# Mutations in a helical minibinder against a regulator of nucleoside diphosphate kinase

A tyrosine on one of the target's helices marked the binding site, where side chains from both helices of a 90-residue minibinder gathered around it. The target was the regulator of nucleoside diphosphate kinase protein from Alphaproteobacteria. All structures and changes in binding were computed, not measured.

Target sequence: MCPASRRSRPAIDMTLIERLDTLAGAAIARLPDVAYPLITKLTSARLLAPARLPSDVVTIGSEVLYHDDQGARDRRVTLSWPEDADISRRSVSILTPVGVALLGLSAGDRFQWQTRAGERRSLTVLQVGSEPRPGTTPAAPRPGLS

Starting binder: QSLEERRRRIERRFKKLRREFKAFRIVKAATMQYFEESGSPESRRLYREVEEIFEEYQEEFRKRFLKLEKKMEEIRREEERARRRRRRAQ

Modelled complex:
Amino acid sequence: MCPASRRSRPAIDMTLIERLDTLAGAAIARLPDVAYPLITKLTSARLLAPARLPSDVVTIGSEVLYHDDQGARDRRVTLSWPEDADISRRSVSILTPVGVALLGLSAGDRFQWQTRAGERRSLTVLQVGSEPRPGTTPAAPRPGLS
Amino acid sequence: QSLEERRRRIERRFKKLRREFKAFRIVKAATMQYFEESGSPESRRLYREVEEIFEEYQEEFRKRFLKLEKKMEEIRREEERARRRRRRAQ
């Protein structure tokens, strides 16, 4: 569970690998700063059958709560294919820096990357999947003051 | 060598490596499925041993991909600097 571990590897649903690789390859010319890291992540990942993929691993379609070091705030997004991305529905494309960062992480994992301007960015996955009580208040990410 | 020639050469190497990794994934999936379908205690032990071998091969792919990614990033930075110089000269 420790994201600082050198042994921690992303886990990816093996049924998605062909589509992810094809997508990344097609994006190399237009979005190299996203495509190359995505391909590298695919080569680093544990490739698991869907039945073996832990429920707290981010995959396409996952709703993810993560902490964004930039701005020091929590964000809730759904990771999606590029054609399904919609900012108004908090749907983030896999072909974005955040999308690539999230793919394959587990709850508790942190991911760091560097923007083209040299700025270090980091995110930490807090939760994968929706809360079991979907009718509860949207303020659930505020667990209360210390 | 010009930046364009270097970029094309690295892009070709990257594309070749991606094809090799695809072949690797296919062989791994078929092999691991064979051992998994057995379900015996002996097959589970062999499954793990074979998986470790595949993981060593995958680590080699990861290192090669990272090296090519770094080279591509260096080329892109040099190309960006060249573009900025041309714009200022106009």

At the start, binder Phe14, Glu69 and Met72 touched that tyrosine, target Tyr36. Binder Phe21 and Phe65 covered target Ile39, Leu42 and Thr43, with salt bridges around this patch. Each variant carried mutations in the binder and was compared with its parent, the best design up to that point.

## Lys22Ile and Glu36Lys

Lys22Ile with Glu36Lys was predicted to diminish binding greatly. In the parent, Lys22 on the first helix formed a salt bridge with target Glu18, and Glu36 in the loop grazed target Arg52. The variant could not be placed reliably on the target and was dropped. Repulsion between the new lysine and that arginine was one possible cause.

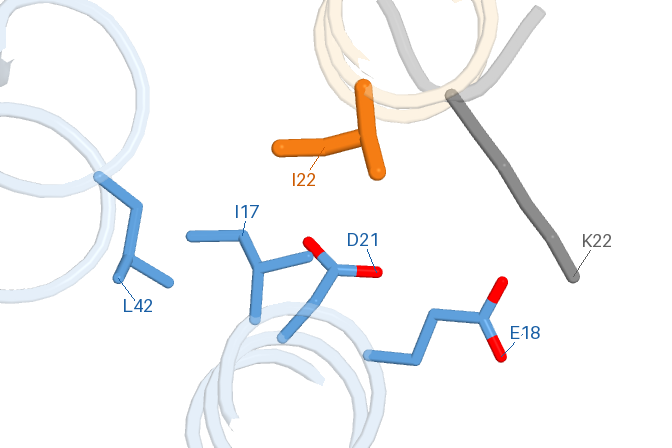
Lys22Ile, with the old side chain in gray, the new one in orange, and target Ile17, Glu18, Asp21 and Leu42 in blue. Only one of the repeated predictions is pictured each time, with dashes for its possible hydrogen bonds; the text follows the consensus of the predictions, so the two can differ.

## Lys22Arg and Glu69Trp

Combining Lys22Arg and Glu69Trp left predicted binding about the same. Binder Arg22 kept the salt bridge to target Glu18 and added one to Asp21. On the second helix, Trp69 still lay against target Tyr36 and Pro37 but lacked glutamate's hydrogen bond to Thr40. Gains and losses may have balanced, and the parent was retained.

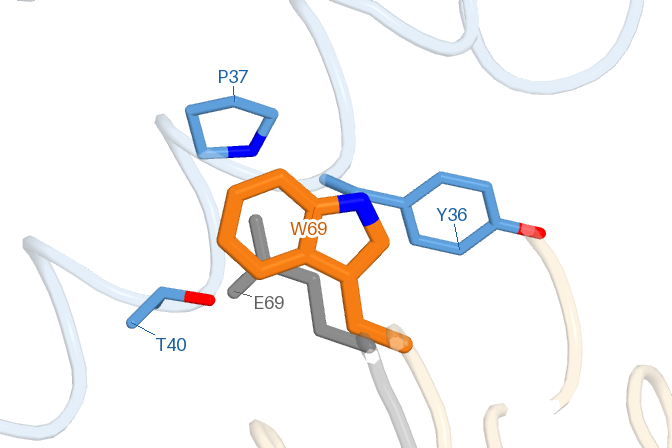
Glu69Trp with target Tyr36, Pro37 and Thr40.

## Glu55Lys and Met72Glu

The Glu55Lys and Met72Glu variant was far less likely to bind, by the model, and was discarded. No dependable complex emerged, but the old contacts suggested two liabilities. Lysine put a positive charge where Glu55 had paired with target Arg9, and glutamate put a charge where nonpolar Met72 had covered target Tyr36.

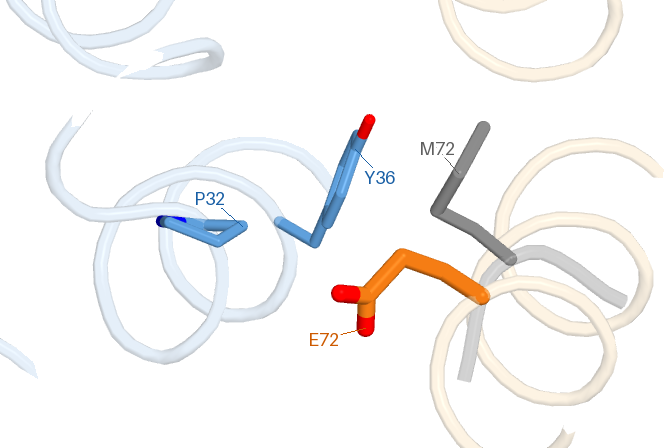
Met72Glu with target Pro32 and Tyr36.

## Arg25Gln and Glu69Lys

Arg25Gln with Glu69Lys was expected to give a weaker binder and was not kept. Binder Gln25 stayed against target Ile17 and Leu47 without arginine's salt bridge to Glu18. Binder Lys69 left target Tyr36 and Pro37 and only brushed Thr40. Uncovering the tyrosine may have been costly, although the mutations were not separated.

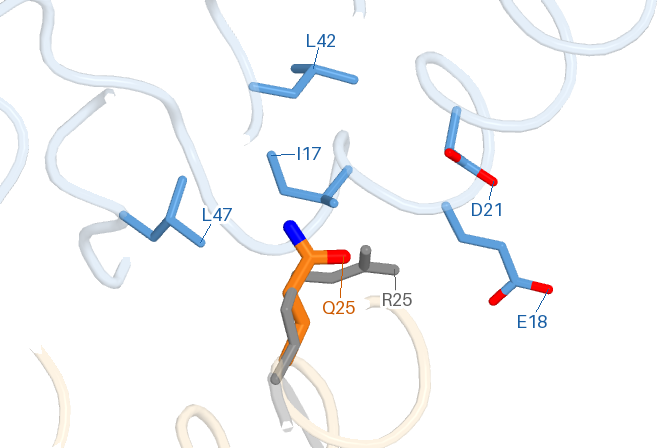
Arg25Gln with target Ile17, Glu18, Asp21, Leu42 and Leu47.

## Glu11Ile and Glu69Ala

Together, Glu11Ile and Glu69Ala were predicted to diminish binding, so the parent stood. Binder Glu11 had scarcely reached the target, whereas Ile11 met target Ile28 and Ala29. Binder Ala69 still touched target Tyr36 but lost Pro37 and the hydrogen bond to Thr40. Alanine may have been too small to replace what glutamate had supplied.

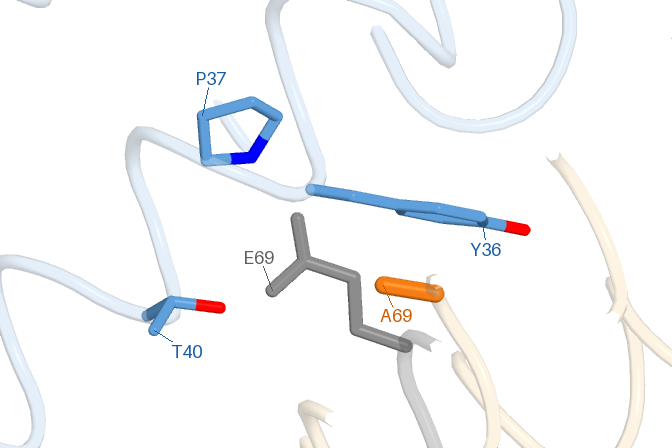
Glu69Ala beside target Tyr36, Pro37 and Thr40.

## Tyr47Phe and Gln58Ser

By the model, Tyr47Phe with Gln58Ser made the design less likely to bind, and neither was kept. On the second helix, Gln58 had hydrogen-bonded to the backbone of target Thr43 and Ala45. Serine lost those bonds, probably because it was too short. Binder Phe47 also gave up tyrosine's faint contact with target Arg52.

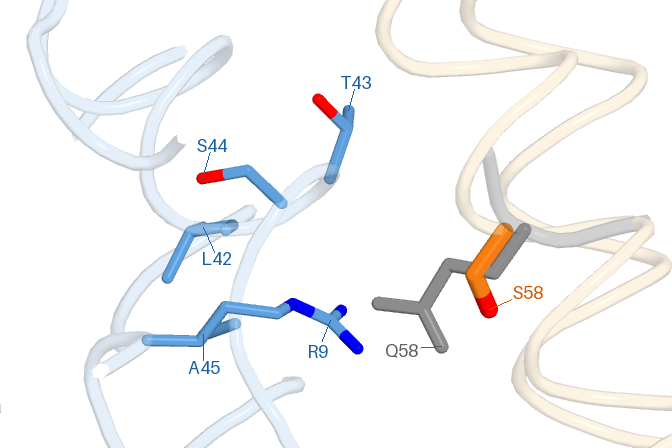
Gln58Ser with target Arg9 and the stretch from Leu42 to Ala45.

## Glu11Leu and Ala29Val

Predicted binding was essentially unchanged by Glu11Leu and Ala29Val, both on the first helix. Binder Leu11, like the glutamate before it, only skimmed the target, while Val29 gained contact with target Met14. Extra nonpolar surface at these margins apparently added little, and the parent remained.

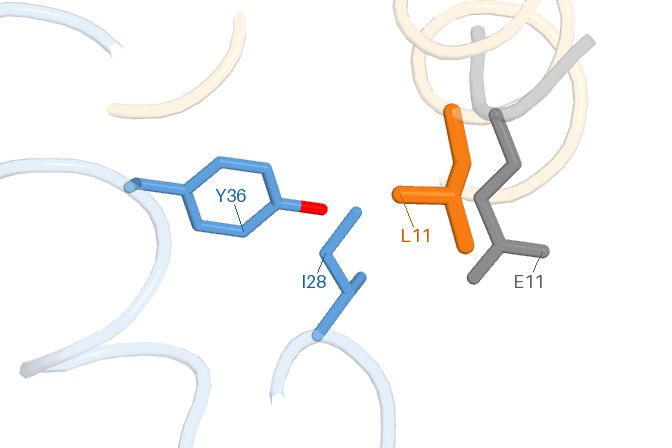
Glu11Leu near target Ile28 and Tyr36.

## Glu36Phe and Glu55Arg

A much weaker binder was expected from Glu36Phe with Glu55Arg. The variant had no trustworthy bound structure and was set aside. Phenylalanine removed an acid near target Arg52, and arginine replaced the salt bridge to target Arg9 with a likely repulsion. Both charge reversals at binder position 55 thus accompanied large predicted losses, though each came with another mutation.

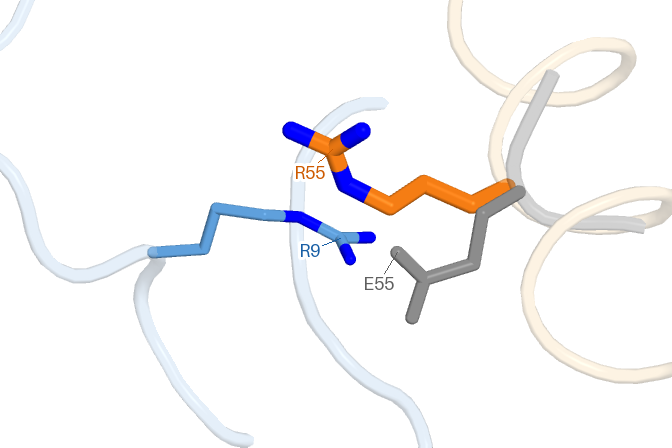
Glu55Arg with target Arg9.

## Glu36Asp and Glu69Ile

Glu36Asp with Glu69Ile was predicted to boost binding, and this variant became the parent. In the loop, Asp36 turned a marginal contact with target Arg52 into a salt bridge. Binder Ile69 rested on target Tyr36, giving up Pro37 and Thr40; its branched, nonpolar side chain plausibly suited the ring. Elsewhere, binder Phe14, Ala29 and Tyr47 gained packing against target Ile28, Met14 and Arg52, respectively. Either mutation, or both, could have been responsible.

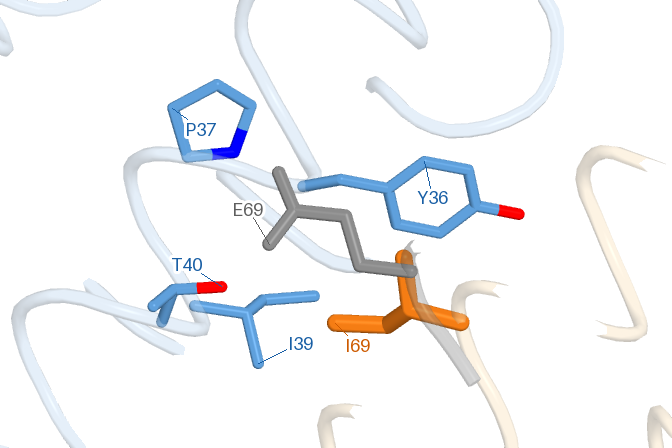
Glu69Ile with target Tyr36, Pro37, Ile39 and Thr40.

## Glu51Asp and Glu55Asp

With Glu51Asp and Glu55Asp, the design was more likely to bind, by the model, and both were carried forward. Each shortened an acidic side chain on the second helix. Binder Asp55 preserved the salt bridge to target Arg9, while Asp51 lost a slight contact with target Arg6. These contacts did not explain the gain.

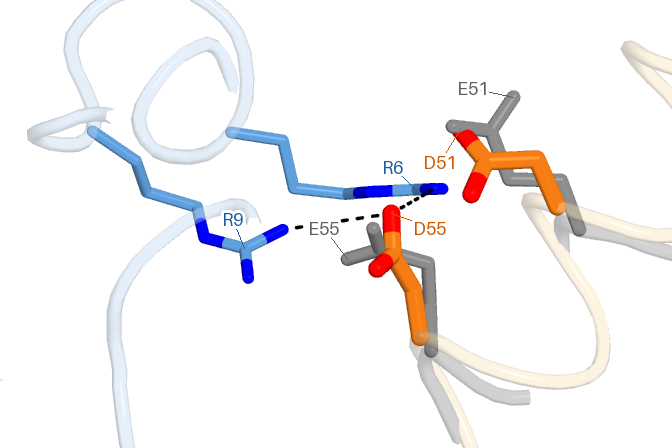
Glu55Asp and Glu51Asp with target Arg6 and Arg9.

## Arg25Val

Arg25Val alone was expected to make a stronger binder and entered the parent. Arginine had lain along target Ile17 and Leu47 and paired with Glu18, whereas valine sat against Met14 and Ile17. Binder Phe21 now reached target Ile17, and binder Arg18 and Lys22 settled against target Asp21, although Lys22 lost its own bridge to target Glu18. A compact hydrophobic residue seemed to fit this nonpolar patch well enough to outweigh the lost ion pairs.

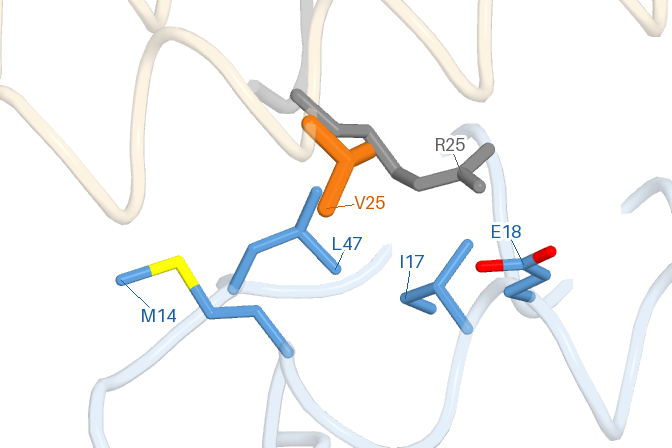
Arg25Val with target Met14, Ile17, Glu18 and Leu47.

## Phe14Leu

Phe14Leu made no clear difference to predicted binding and was not adopted. Phenylalanine had spanned target Ile28, Tyr36 and Ile39, but leucine reached only the tyrosine, from which binder Glu73 also withdrew. A smaller hydrophobic side chain appeared sufficient here.

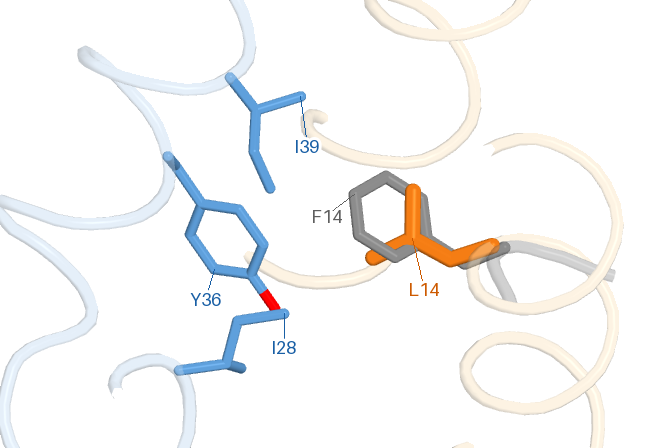
Phe14Leu with target Ile28, Tyr36 and Ile39.

## Leu66Ile and Glu80Lys

The Leu66Ile and Glu80Lys variant was about as likely to bind as the parent, by the model, and did not replace it. Binder Leu66 had lightly touched target Thr40, and binder Glu80 had paired with target Arg116. Neither replacement held a contact, which suggested that those interactions contributed little.

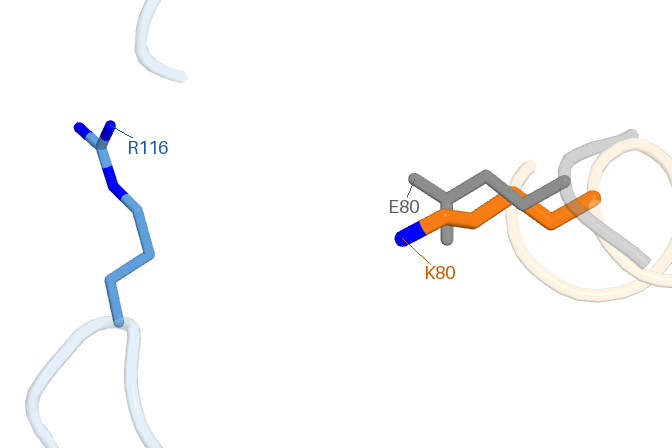
Glu80Lys with target Arg116.

## Glu37Val and Glu80Met

Expected binding held level with Glu37Val and Glu80Met, and the parent was kept. In the loop, Val37 stayed against target Arg52 without glutamate's salt bridge. The bridges from binder positions 80 and 76 to target Arg116 and Asp33 also disappeared. Such outlying ion pairs may have offered little advantage over contact with water.

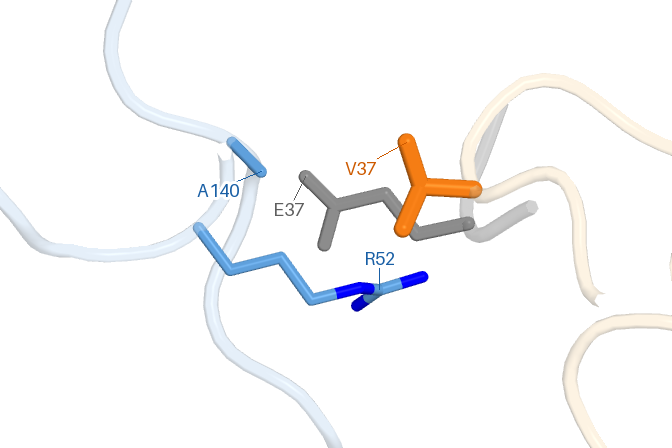
Glu37Val with target Arg52 and Ala140, the old binder overlaid on the new pose.

## Lys22Thr and Tyr47Ala

Lys22Thr with Tyr47Ala was predicted neither to boost nor to diminish binding, and was left behind. Binder Thr22 still touched target Asp21 but lost lysine's salt bridge to it and the contact with target Glu18. Alanine removed tyrosine's hydrogen bond and packing with target Arg52. Both original side chains appeared dispensable in this parent.

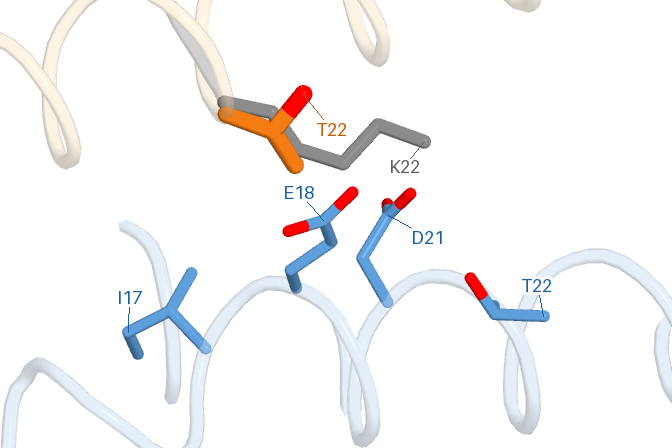
Lys22Thr with target Ile17, Glu18, Asp21 and Thr22.

## Ser38Lys

Ser38Lys was expected to yield a comparable binder, so the parent stayed. Neither side chain at this loop position made lasting contact with the target, which probably explained why the added charge was tolerated.

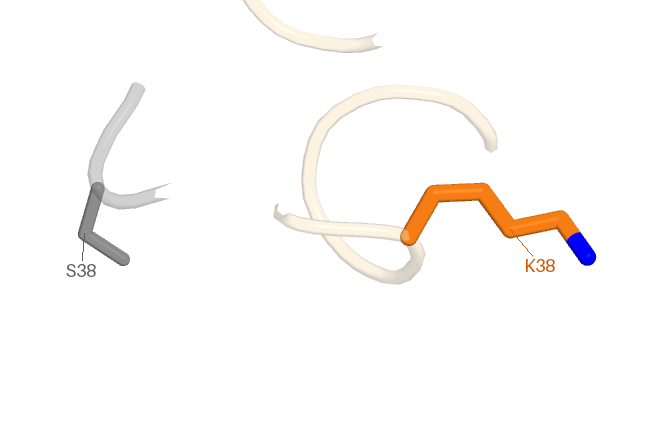
Ser38Lys, with the old binder overlaid on the new pose and no target residue near enough to draw.

## Phe14Tyr and Asp51Ser

Phe14Tyr with Asp51Ser was predicted to diminish binding sharply and was rejected. Binder Tyr14 kept target Ile28 and Ile39 but lost Tyr36. Serine removed a salt bridge to target Arg6 that Asp51 made in this parent. Binder Phe21 and Lys22 also parted from target Leu42 and Asp21, respectively. A hydroxyl in a nonpolar patch, the missing acid, or both may have unsettled the interface.

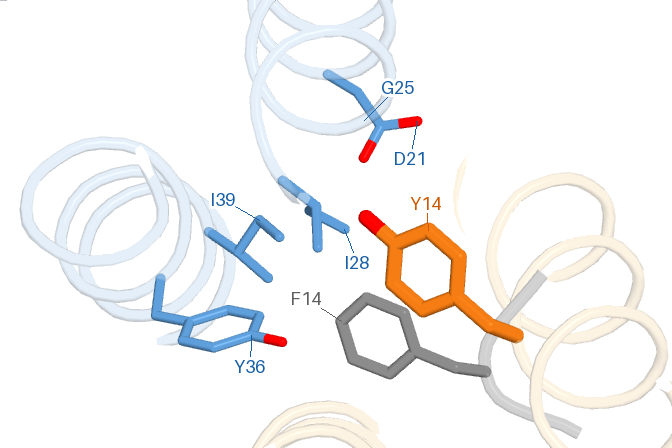
Phe14Tyr with target Asp21, Gly25, Ile28, Tyr36 and Ile39.

## The resulting design

The best design was the variant that added Arg25Val to Glu36Asp, Glu51Asp, Glu55Asp and Glu69Ile. It was expected to be a far stronger binder than the starting design, and its interface was modelled with confidence.

Final binder: QSLEERRRRIERRFKKLRREFKAFVIVKAATMQYFDESGSPESRRLYREVDEIFDEYQEEFRKRFLKLIKKMEEIRREEERARRRRRRAQ

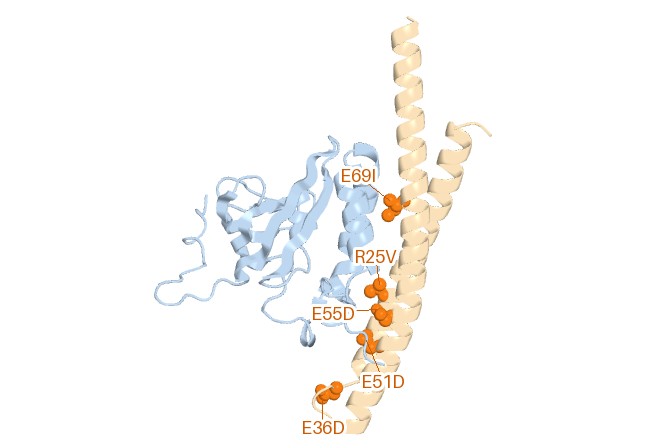
The final complex, with the target in pale blue, the binder in pale orange and side chains that differ from the start as orange spheres.

## What the predictions favored

The predictions favored a hydrophobic core. Binder Phe14, Ile69 and Met72 surrounded target Tyr36, and leucine also served at position 14. Binder Phe21 and Phe65, never varied, covered the target surface from Ile39 to Thr43. Compact Val25 against target Met14 and Ile17 was the only gain traced to a single mutation.

Around that core, the favored binder had aspartates at 51 and 55 facing target Arg6 and Arg9, Arg18 paired with target Asp21, and Gln58 long enough to reach the target backbone. An acid at binder position 36 also seemed preferable, although in the final complex it was binder Glu37 and Tyr47 that engaged target Arg52. Polar contacts from binder positions 22, 37, 47 and 80 could be surrendered at little predicted cost.

The changes to avoid were all inferred from paired mutations. The predictions argued against a positive charge at binder position 55, lysine or phenylalanine at 36, and serine at 51 or 58. Isoleucine at 22 was also suspect, though arginine and threonine were tolerated. Around target Tyr36, they disfavored tyrosine at binder position 14, lysine or alanine at 69, and glutamate at 72.